Reshaping a minibinder against the lipoprotein Blc

The surface covered by this binder belongs to Blc, an outer membrane lipoprotein from Citrobacter freundii. It is made of strands lined with aromatic, aliphatic and polar side chains, bordered by loops rich in phenylalanine. The 65-residue binder laid the end of its first helix and the following loop against those strands, while its other helices met the target's loops.

The target sequence: CSSPTPPKGVTVVNNFDAKRYLGTWYEIARFDHRFERGLDKVTATYSLRDDGGINVINKGYNPDREMWQKTEGKAYFTGDPSTAALKVSFFGPFYGGYNVIALDREYRHALVCGPDRDYLWILSRTPTISDEMKQQMLAIATREGFEVNKLIWVKQPGA

The starting binder: MSYEEKMAIVEEAMGEFNQQMLFGFYAPEDEELSEEEHEEEMAEVFSEYLYDEYGLDFAAVLAEQ

The two are predicted to dock like this:
């Protein structure tokens, strides 16, 4: 009955081209929650579904168990596909929110939030990002009202 | 607690579950699972989450219709 919506007052990317967003993204930083806690080398891979939605494949490394973990889900736009506001499910009919609130022109770096400011991720096409890009993403997140000091910086190859 | 109140909790919990799973994981073995087997495993993961975070037994709620 209800779909998730972006946090009040946050800027959501408006000229979004979903096909350019597909492929693999490295998780550079996160606000930590139950299903990511302790995981390294986290990636998300997005591809088109036949029904117009997006397949989601998350992968992460659990260093305590020395094994890779994977989860698959699906995402759909909540409105016009040029607005980067999506809903995502891994189980059942009640969705979480996925909002791209910053995205560079080349689709190489993204800032993603959930339906409230307790959920934030920094994503990159590469496992590391420059200090300049890091400071730019942190400045945007701060301006959008996120508590950036809570971010966990994810261990990635070459980092 | 009525069935309707329990289902309202399930709806809220499932939304939060999917939110926390956005870049998250449960730990199935790296084995080939049918779509049905995968759905059953996710139901178990959600059931554990619902109980841990909301104190509600998912199987019991479903049995009430």
């Amino acid at each position: 009955c209800s779909s998730p919506t972006p946090p009040k007052g946050v800027t959501v990317v408006n000229n979004f081209d979903a096909k350019r967003y597909l492929g693999t993204w490295y998780e550079i930083a996160r606000f930590d929650h139950r299903f990511e806690r302790g995981l390294d080398k986290v990636t998300a891979t997005y591809s088109l579904r036949d029904d117009g939605g997006i397949n989601v494949i998350n992968k992460g490394y659990n260093p305590d168990r020395e094994m890779w973990q994977k989860t698959e889900g699906k995402a759909y736009f909540t409105g016009d596909p040029s607005t980067a506001a999506l809903k995502v499910s891994f189980f059942g009919p009640f969705y979480g929110g996925y909002n791209v609130i910053a995205l560079d022109r080349e689709y190489r770096h993204a800032l993603v939030c959930g339906p409230d400011r307790d959920y934030l991720w920094i994503l990159s096409r590469t496992p590391t990002i420059s200090d300049e890009m890091k400071q730019q993403m942190l400045a945007i997140a701060t301006r959008e009202g996120f508590e950036v000091n809570k971010l966990i910086w994810v261990k990635q190859p070459g980092a | 607690m009525s069935y309707e109140e329990k289902m309202a909790i399930v709806e809220e919990a499932m939304g939060e579950f999917n939110q926390q799973m956005l870049f998250g994981f449960y730990a199935p073995e790296d084995e080939e699972l049918s779509e049905e087997e995968h759905e059953e495993e996710m139901a178990e993961v959600f059931s554990e989450y619902l109980y841990d975070e909301y104190g509600l037994d998912f199987a019991a709620v479903l049995a009430e219709q």

All structures and binding effects described here were computed, and would need experiments to confirm them. Each variant was made from the running best, which at first was the starting binder.

The first change was A27->Q, in the binder's short strand, where alanine rested against the target's Q69. Introduced into this binder, it was predicted to be neutral for binding and was not kept. The glutamine lay against the target's K70 and paired with its backbone, apparently an even trade.

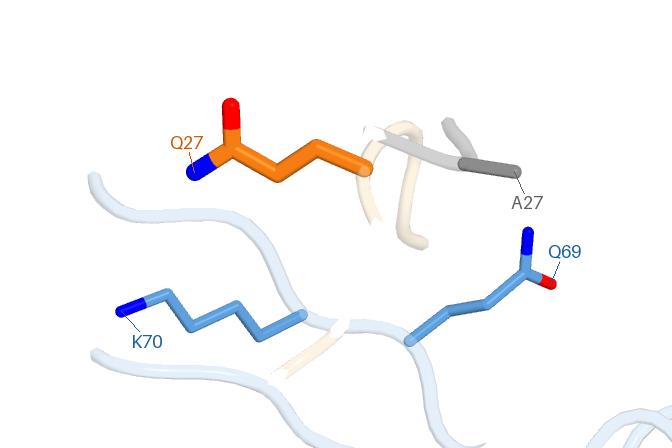
A27->Q beside the target's Q69 and K70, with the old side chain gray, the new one orange and target residues blue. These views use one predicted model apiece and draw its polar contacts as dashes; only those that persist from model to model count as bonds in the text.

E39->N altered a glutamate in the binder's second helix that touched the target's F91. In the model, it rendered the binder no more or less sticky, and the running best stood. Asparagine still touched F91, suggesting that this contact did not need a negative charge.

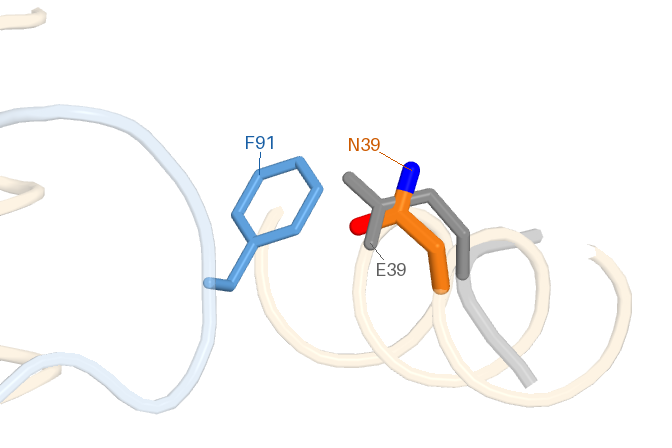
E39->N next to the target's F91.

N18->W and F58->M came together. In the first helix, N18 hydrogen-bonded to the target's S89 and the backbone of F90, F91 and F94; in the third, F58 leaned on the target's F91. The pair yielded a binder predicted to grip far less firmly than the running best. Tryptophan touched the three phenylalanines but made none of those bonds, and methionine found no lasting contact. Losing the bonds was a likely cost, although neither change was tested alone.

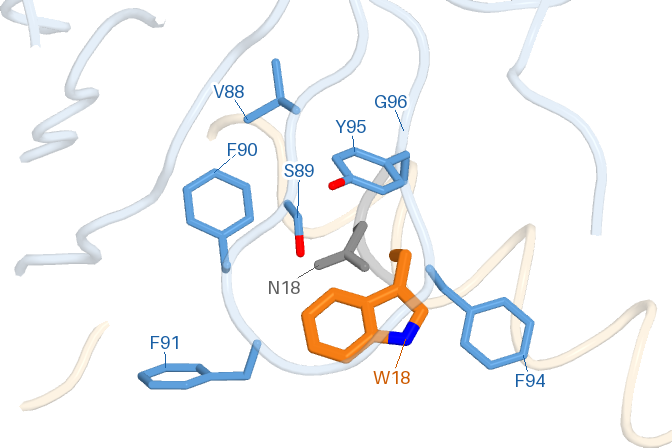
N18->W among the target's S89, F90, F91 and F94.

A43->M and D52->W both lay in the second helix, where alanine touched the target's F91 and aspartate formed a salt bridge with its R34. Introduced together, they were probably a setback for predicted binding. Methionine kept the F91 contact, while tryptophan had no stable partner, so the missing salt bridge may have mattered.

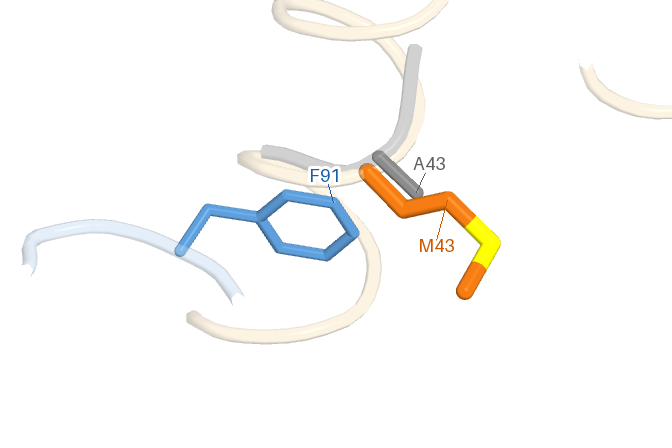
A43->M beside the target's F91.

The next variant combined F23->H with A27->V. The binder's loop residue F23 nestled against the target's A44, Y98, W121 and L123, and A27 touched the target's Q69. These changes rendered the modelled binder less sticky. Histidine hydrogen-bonded to the target's E27 but left Y98 and L123, while valine paired with the backbone of the target's K70. A polar ring in a largely hydrophobic pocket was a plausible cause.

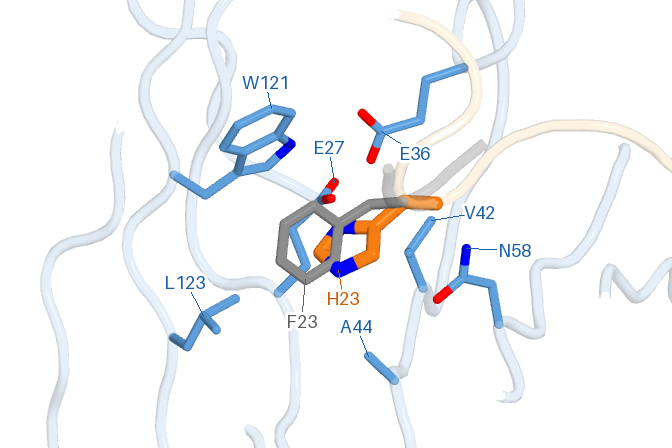
F23->H among the target's E27, E36, V42, A44 and W121.

F23->H was then made alone, replacing the same ring in the same pocket. It yielded a binder expected to hold the target less firmly than the running best. Histidine again bonded to the target's E27 and lost Y98, and the binder's F25 lost its backbone bond to the target's F35. The new hydrogen bond apparently could not repay the lost hydrophobic packing.

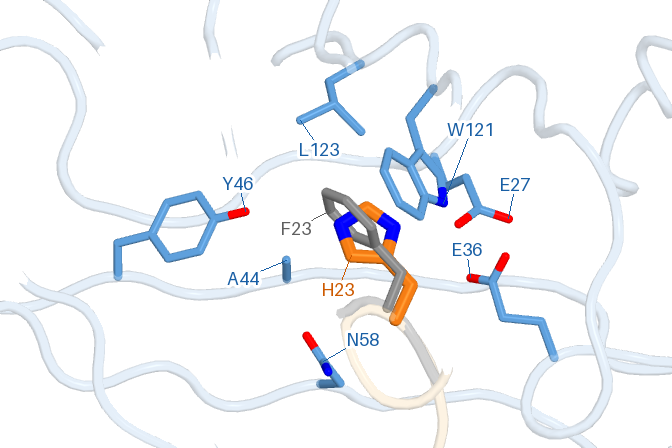
F23->H with the target's E27, A44, Y46, W121 and L123.

F17->R changed a first-helix phenylalanine that lay against the target's F35. Introduced into this binder, it was a large predicted setback. The binder could no longer be placed reliably on the target, so there were no new contacts to interpret. Possibly a charged side chain could not stand in for the packing between two aromatic rings.

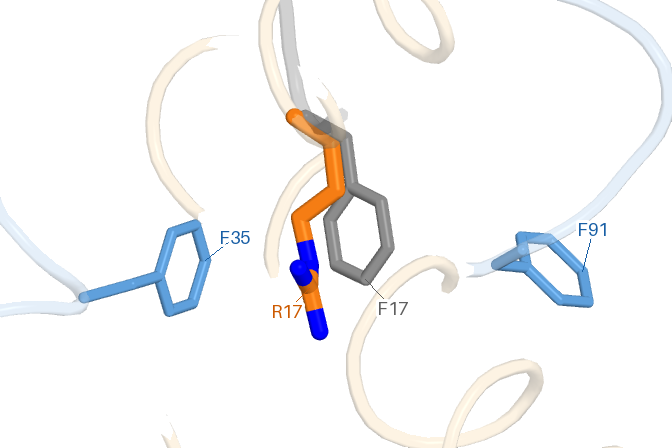
F17->R near the target's F35 and F91.

M14->I was paired with Y26->Q. The first-helix methionine stretched along the target's loop from F91 to F94, while the strand tyrosine touched the target's T71 and bonded to it through its own backbone. In the prediction, the pair left the binder less sticky. Isoleucine reached only F91 and F94; glutamine kept the T71 bond and added backbone pairing with the target's K70. The shorter, branched isoleucine may have covered the loop too poorly, but its effect was not isolated.

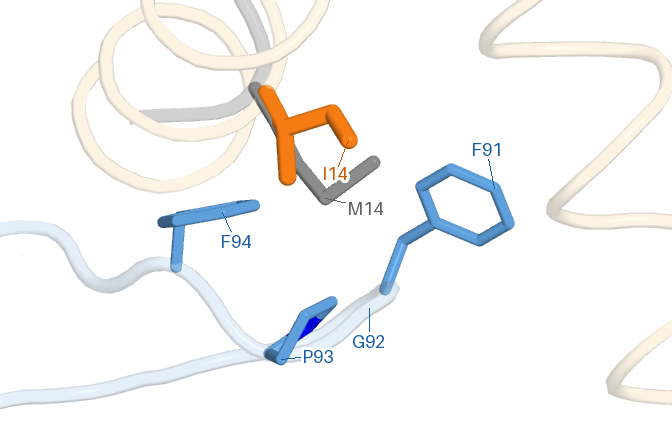
M14->I against the target's F91, G92, P93 and F94.

M14->W replaced that same loop-covering methionine, together with Q19->N, where the first-helix glutamine touched the target's G96, G97, P115 and Y119. The resulting binder was computed to grip less firmly than the running best. Tryptophan covered the loop and bonded to the backbone of the target's F91. Asparagine retained a hydrogen bond to the G97 backbone but no longer packed against either glycine. These mixed gains and losses did not reveal which change was responsible.

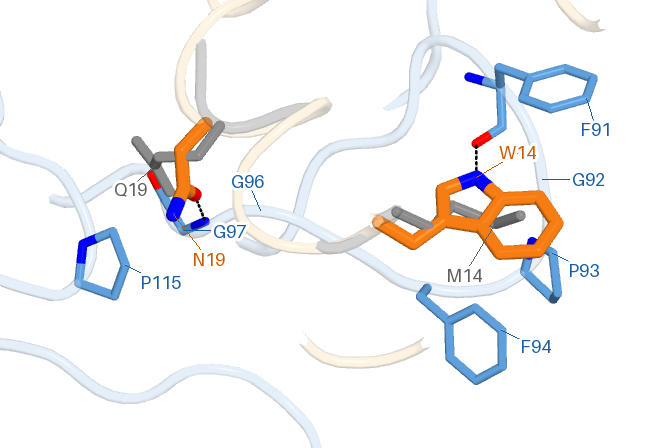
Q19->N and M14->W with the target's F91, P93, F94, G97 and P115.

F23->N returned to the loop phenylalanine held by the target's A44, Y98, W121 and L123. In this binder, it was a setback for predicted binding. Asparagine bonded to the target's E27 and touched E36, but of the original partners only W121 remained. As with histidine, a smaller polar group seemed a poor substitute for a hydrophobic ring.

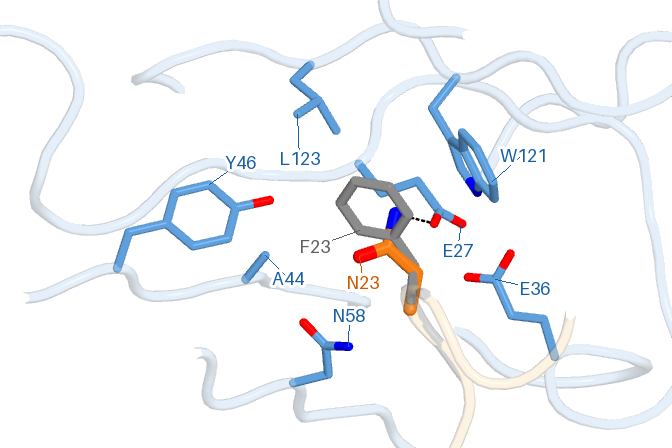
F23->N among the target's E27, E36, A44, W121 and L123.

F25->A lay two residues along the same loop. This phenylalanine touched the target's L39, V42, N58, K59, G60, Q69 and K70, and its backbone bonded to that of F35. The change rendered the binder far stickier in the model, and became the running best. Alanine kept the F35 bond and the contacts with K59, Q69 and K70. Its backbone also bonded to Q69, and the binder's E29 reached K70. Perhaps the ring had crowded this partly polar surface, and removing it let the loop settle.

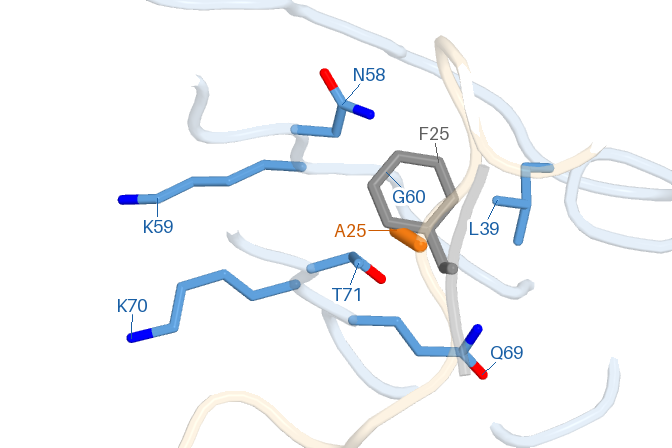
F25->A beside the target's L39, N58, K59, Q69 and K70.

On that background came Y26->Q and A43->K. The strand tyrosine now touched the target's F35 and bonded through its backbone to T71, while the second-helix alanine met the target's F91. The pair yielded a binder predicted to grip slightly more firmly, and both changes were carried forward. Glutamine and lysine kept the same partners, so the contacts did not explain the small gain.

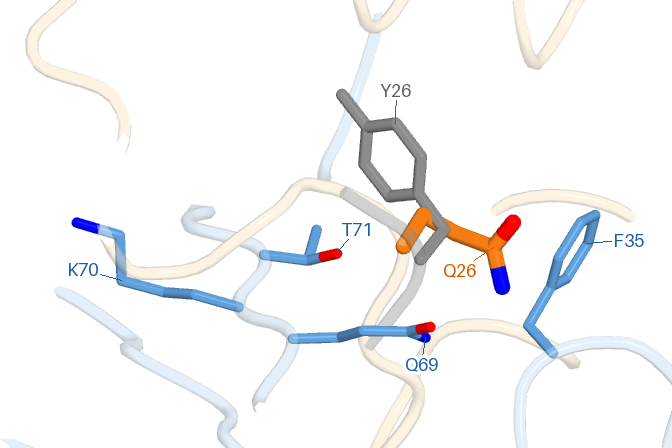
Y26->Q near the target's F35, Q69, K70 and T71.

Q19->T changed the first-helix glutamine that lay against the target's G96, G97, P115 and Y119. Introduced into this binder, it was a slight predicted improvement and joined the running best. Threonine preserved the hydrogen bond to the G97 backbone and the contacts with P115 and Y119, although the binder's N18 lost its bond to the target's S89. A less flexible side chain may have made the G97 bond at a lower cost in freedom of movement.

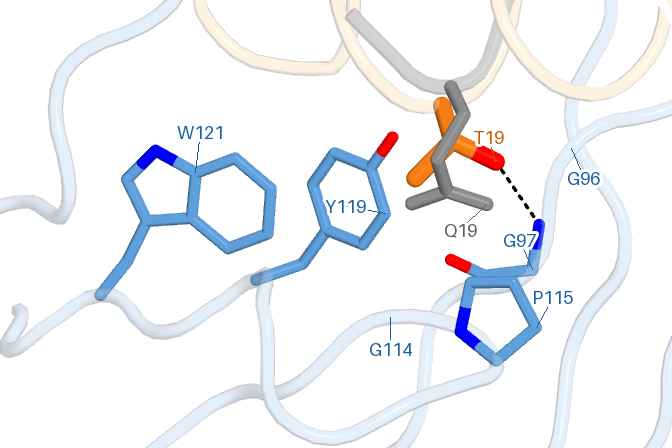
Q19->T beside the target's G96, G97, P115 and Y119.

N18->W and T19->Y altered neighbours in the first helix. Asparagine bonded to the target's backbone at F90, F91 and F94, and threonine did so at G97. Together they rendered the modelled binder far less sticky. Tryptophan kept only the F94 bond, and tyrosine exchanged the G97 bond for bonds to the target's S2 and S3. The binder's M14 also lost touch with the target's G92 and P93, suggesting that two bulky rings disturbed the seating of the helix.

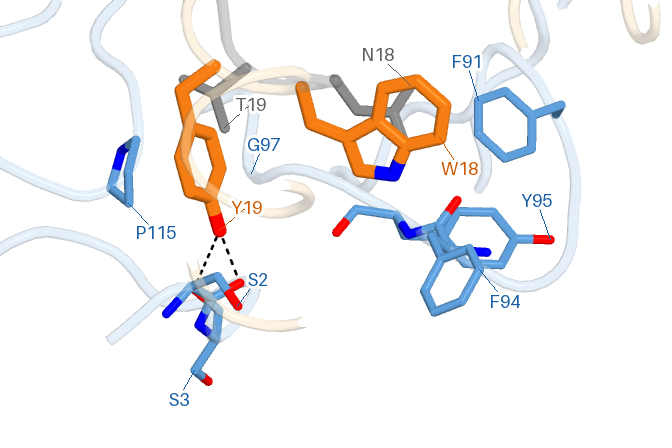
N18->W and T19->Y with the target's S2, S3, F91, F94 and G97.

A25->F came with Q26->L. The loop alanine touched the target's K59, Q69 and K70, while the strand glutamine lay against the target's F35 and by now bonded to its backbone. This yielded a binder expected to grip less firmly than the running best. Phenylalanine recovered its broad contacts but lost the backbone bond to Q69, and leucine lost F35. That fitted the idea of crowding at position 25, though leucine may have contributed.

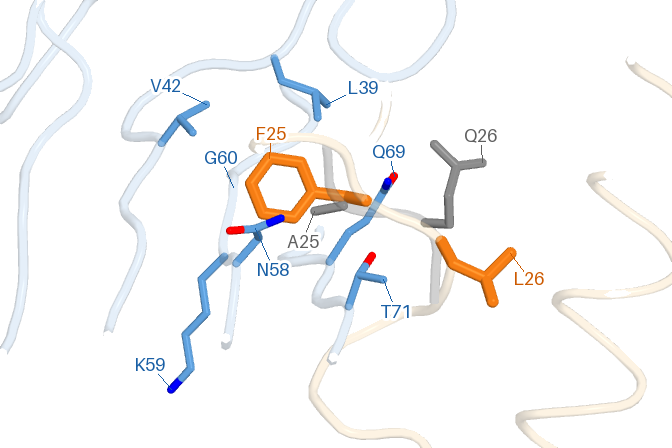
A25->F and Q26->L among the target's L39, V42, N58, Q69 and T71.

M21->K and L22->V sat at the end of the first helix, where methionine touched the target's F35, T71 and F90, and leucine its V88, Y98 and W121. Introduced together, they were neutral for predicted binding and were not retained. Lysine kept methionine's partners, valine lost V88, and both backbones still bonded to the target's N58. Lysine's long hydrocarbon stem probably stood in for methionine.

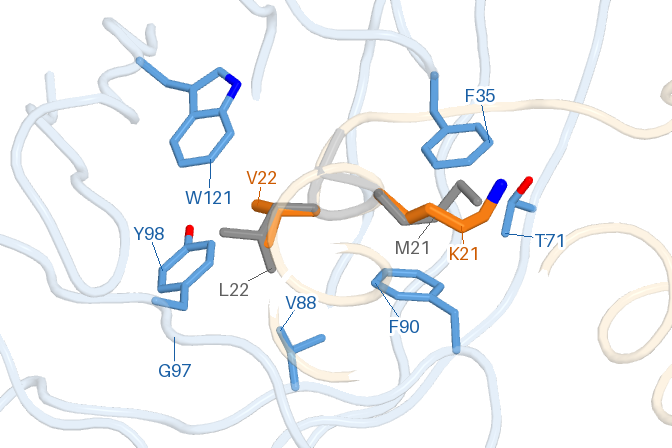
L22->V and M21->K with the target's F35, T71, V88, F90, Y98 and W121.

A27->V was tried alone, at a strand alanine that now paired with the backbone of the target's K70. It left the binder about as sticky in the model, and the running best stood. Valine made the same pairing, as might be expected of a contact that did not involve the side chain.

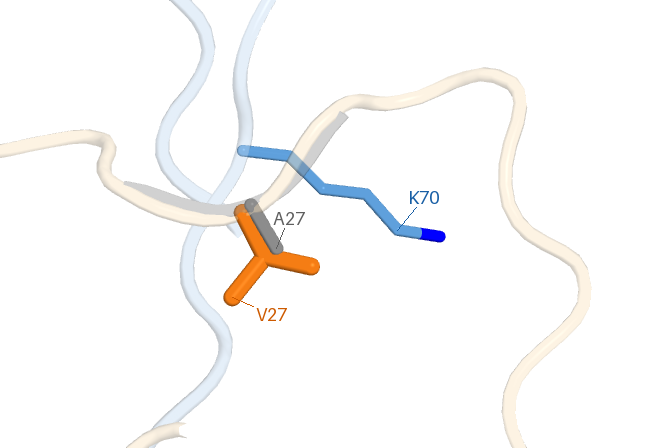
A27->V beside the target's K70.

G15->A added a methyl group to a first-helix glycine that only grazed the target's F94, Y95 and G96. It yielded a binder predicted to grip about as firmly as the running best, and was not kept. Alanine likewise just brushed those residues, so the methyl seemed to fit without adding useful packing.

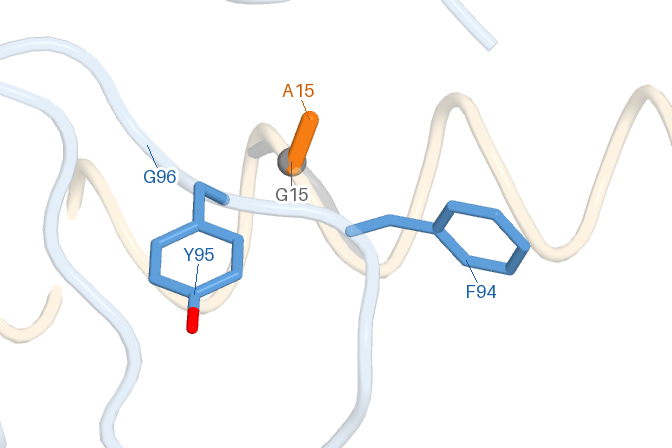
G15->A near the target's F94, Y95 and G96.

The best design overall carried Q19->T, F25->A, Y26->Q and A43->K. It was predicted to bind far better than the starting binder, with a confidently modelled interface.

Its sequence: MSYEEKMAIVEEAMGEFNTQMLFGAQAPEDEELSEEEHEEEMKEVFSEYLYDEYGLDFAAVLAEQ

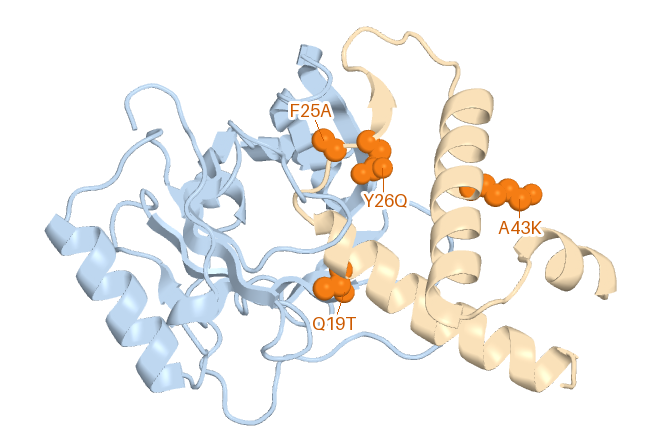
The whole final complex, with the target pale blue, the binder pale orange and the side chains that differ from the start as orange spheres.

Taken together, the predictions favored a binder with hydrophobic rings in particular places: F17 against the target's F35, and F23 in the target pocket formed by A44, Y98, W121 and L123. Arginine at the first and polar residues at the second were changes to avoid, even when a hydrogen bond was gained. At binder position 25 they strongly favored alanine over phenylalanine, although the ring touched more of the target.

Along the first helix, the predictions favored compact polar side chains, N18 and T19, that bonded to the target's backbone, with a flexible M14 across the target's loop from F91 to F94. Variants with bulky rings at 18 or 19, or with M14 replaced, fared worse, though that evidence came from paired changes. An acidic residue at binder position 52, facing the target's R34, was probably worth keeping. Binder positions 15, 21, 22, 27 and 39 tolerated the substitutions tried, and appeared to leave the most freedom of choice.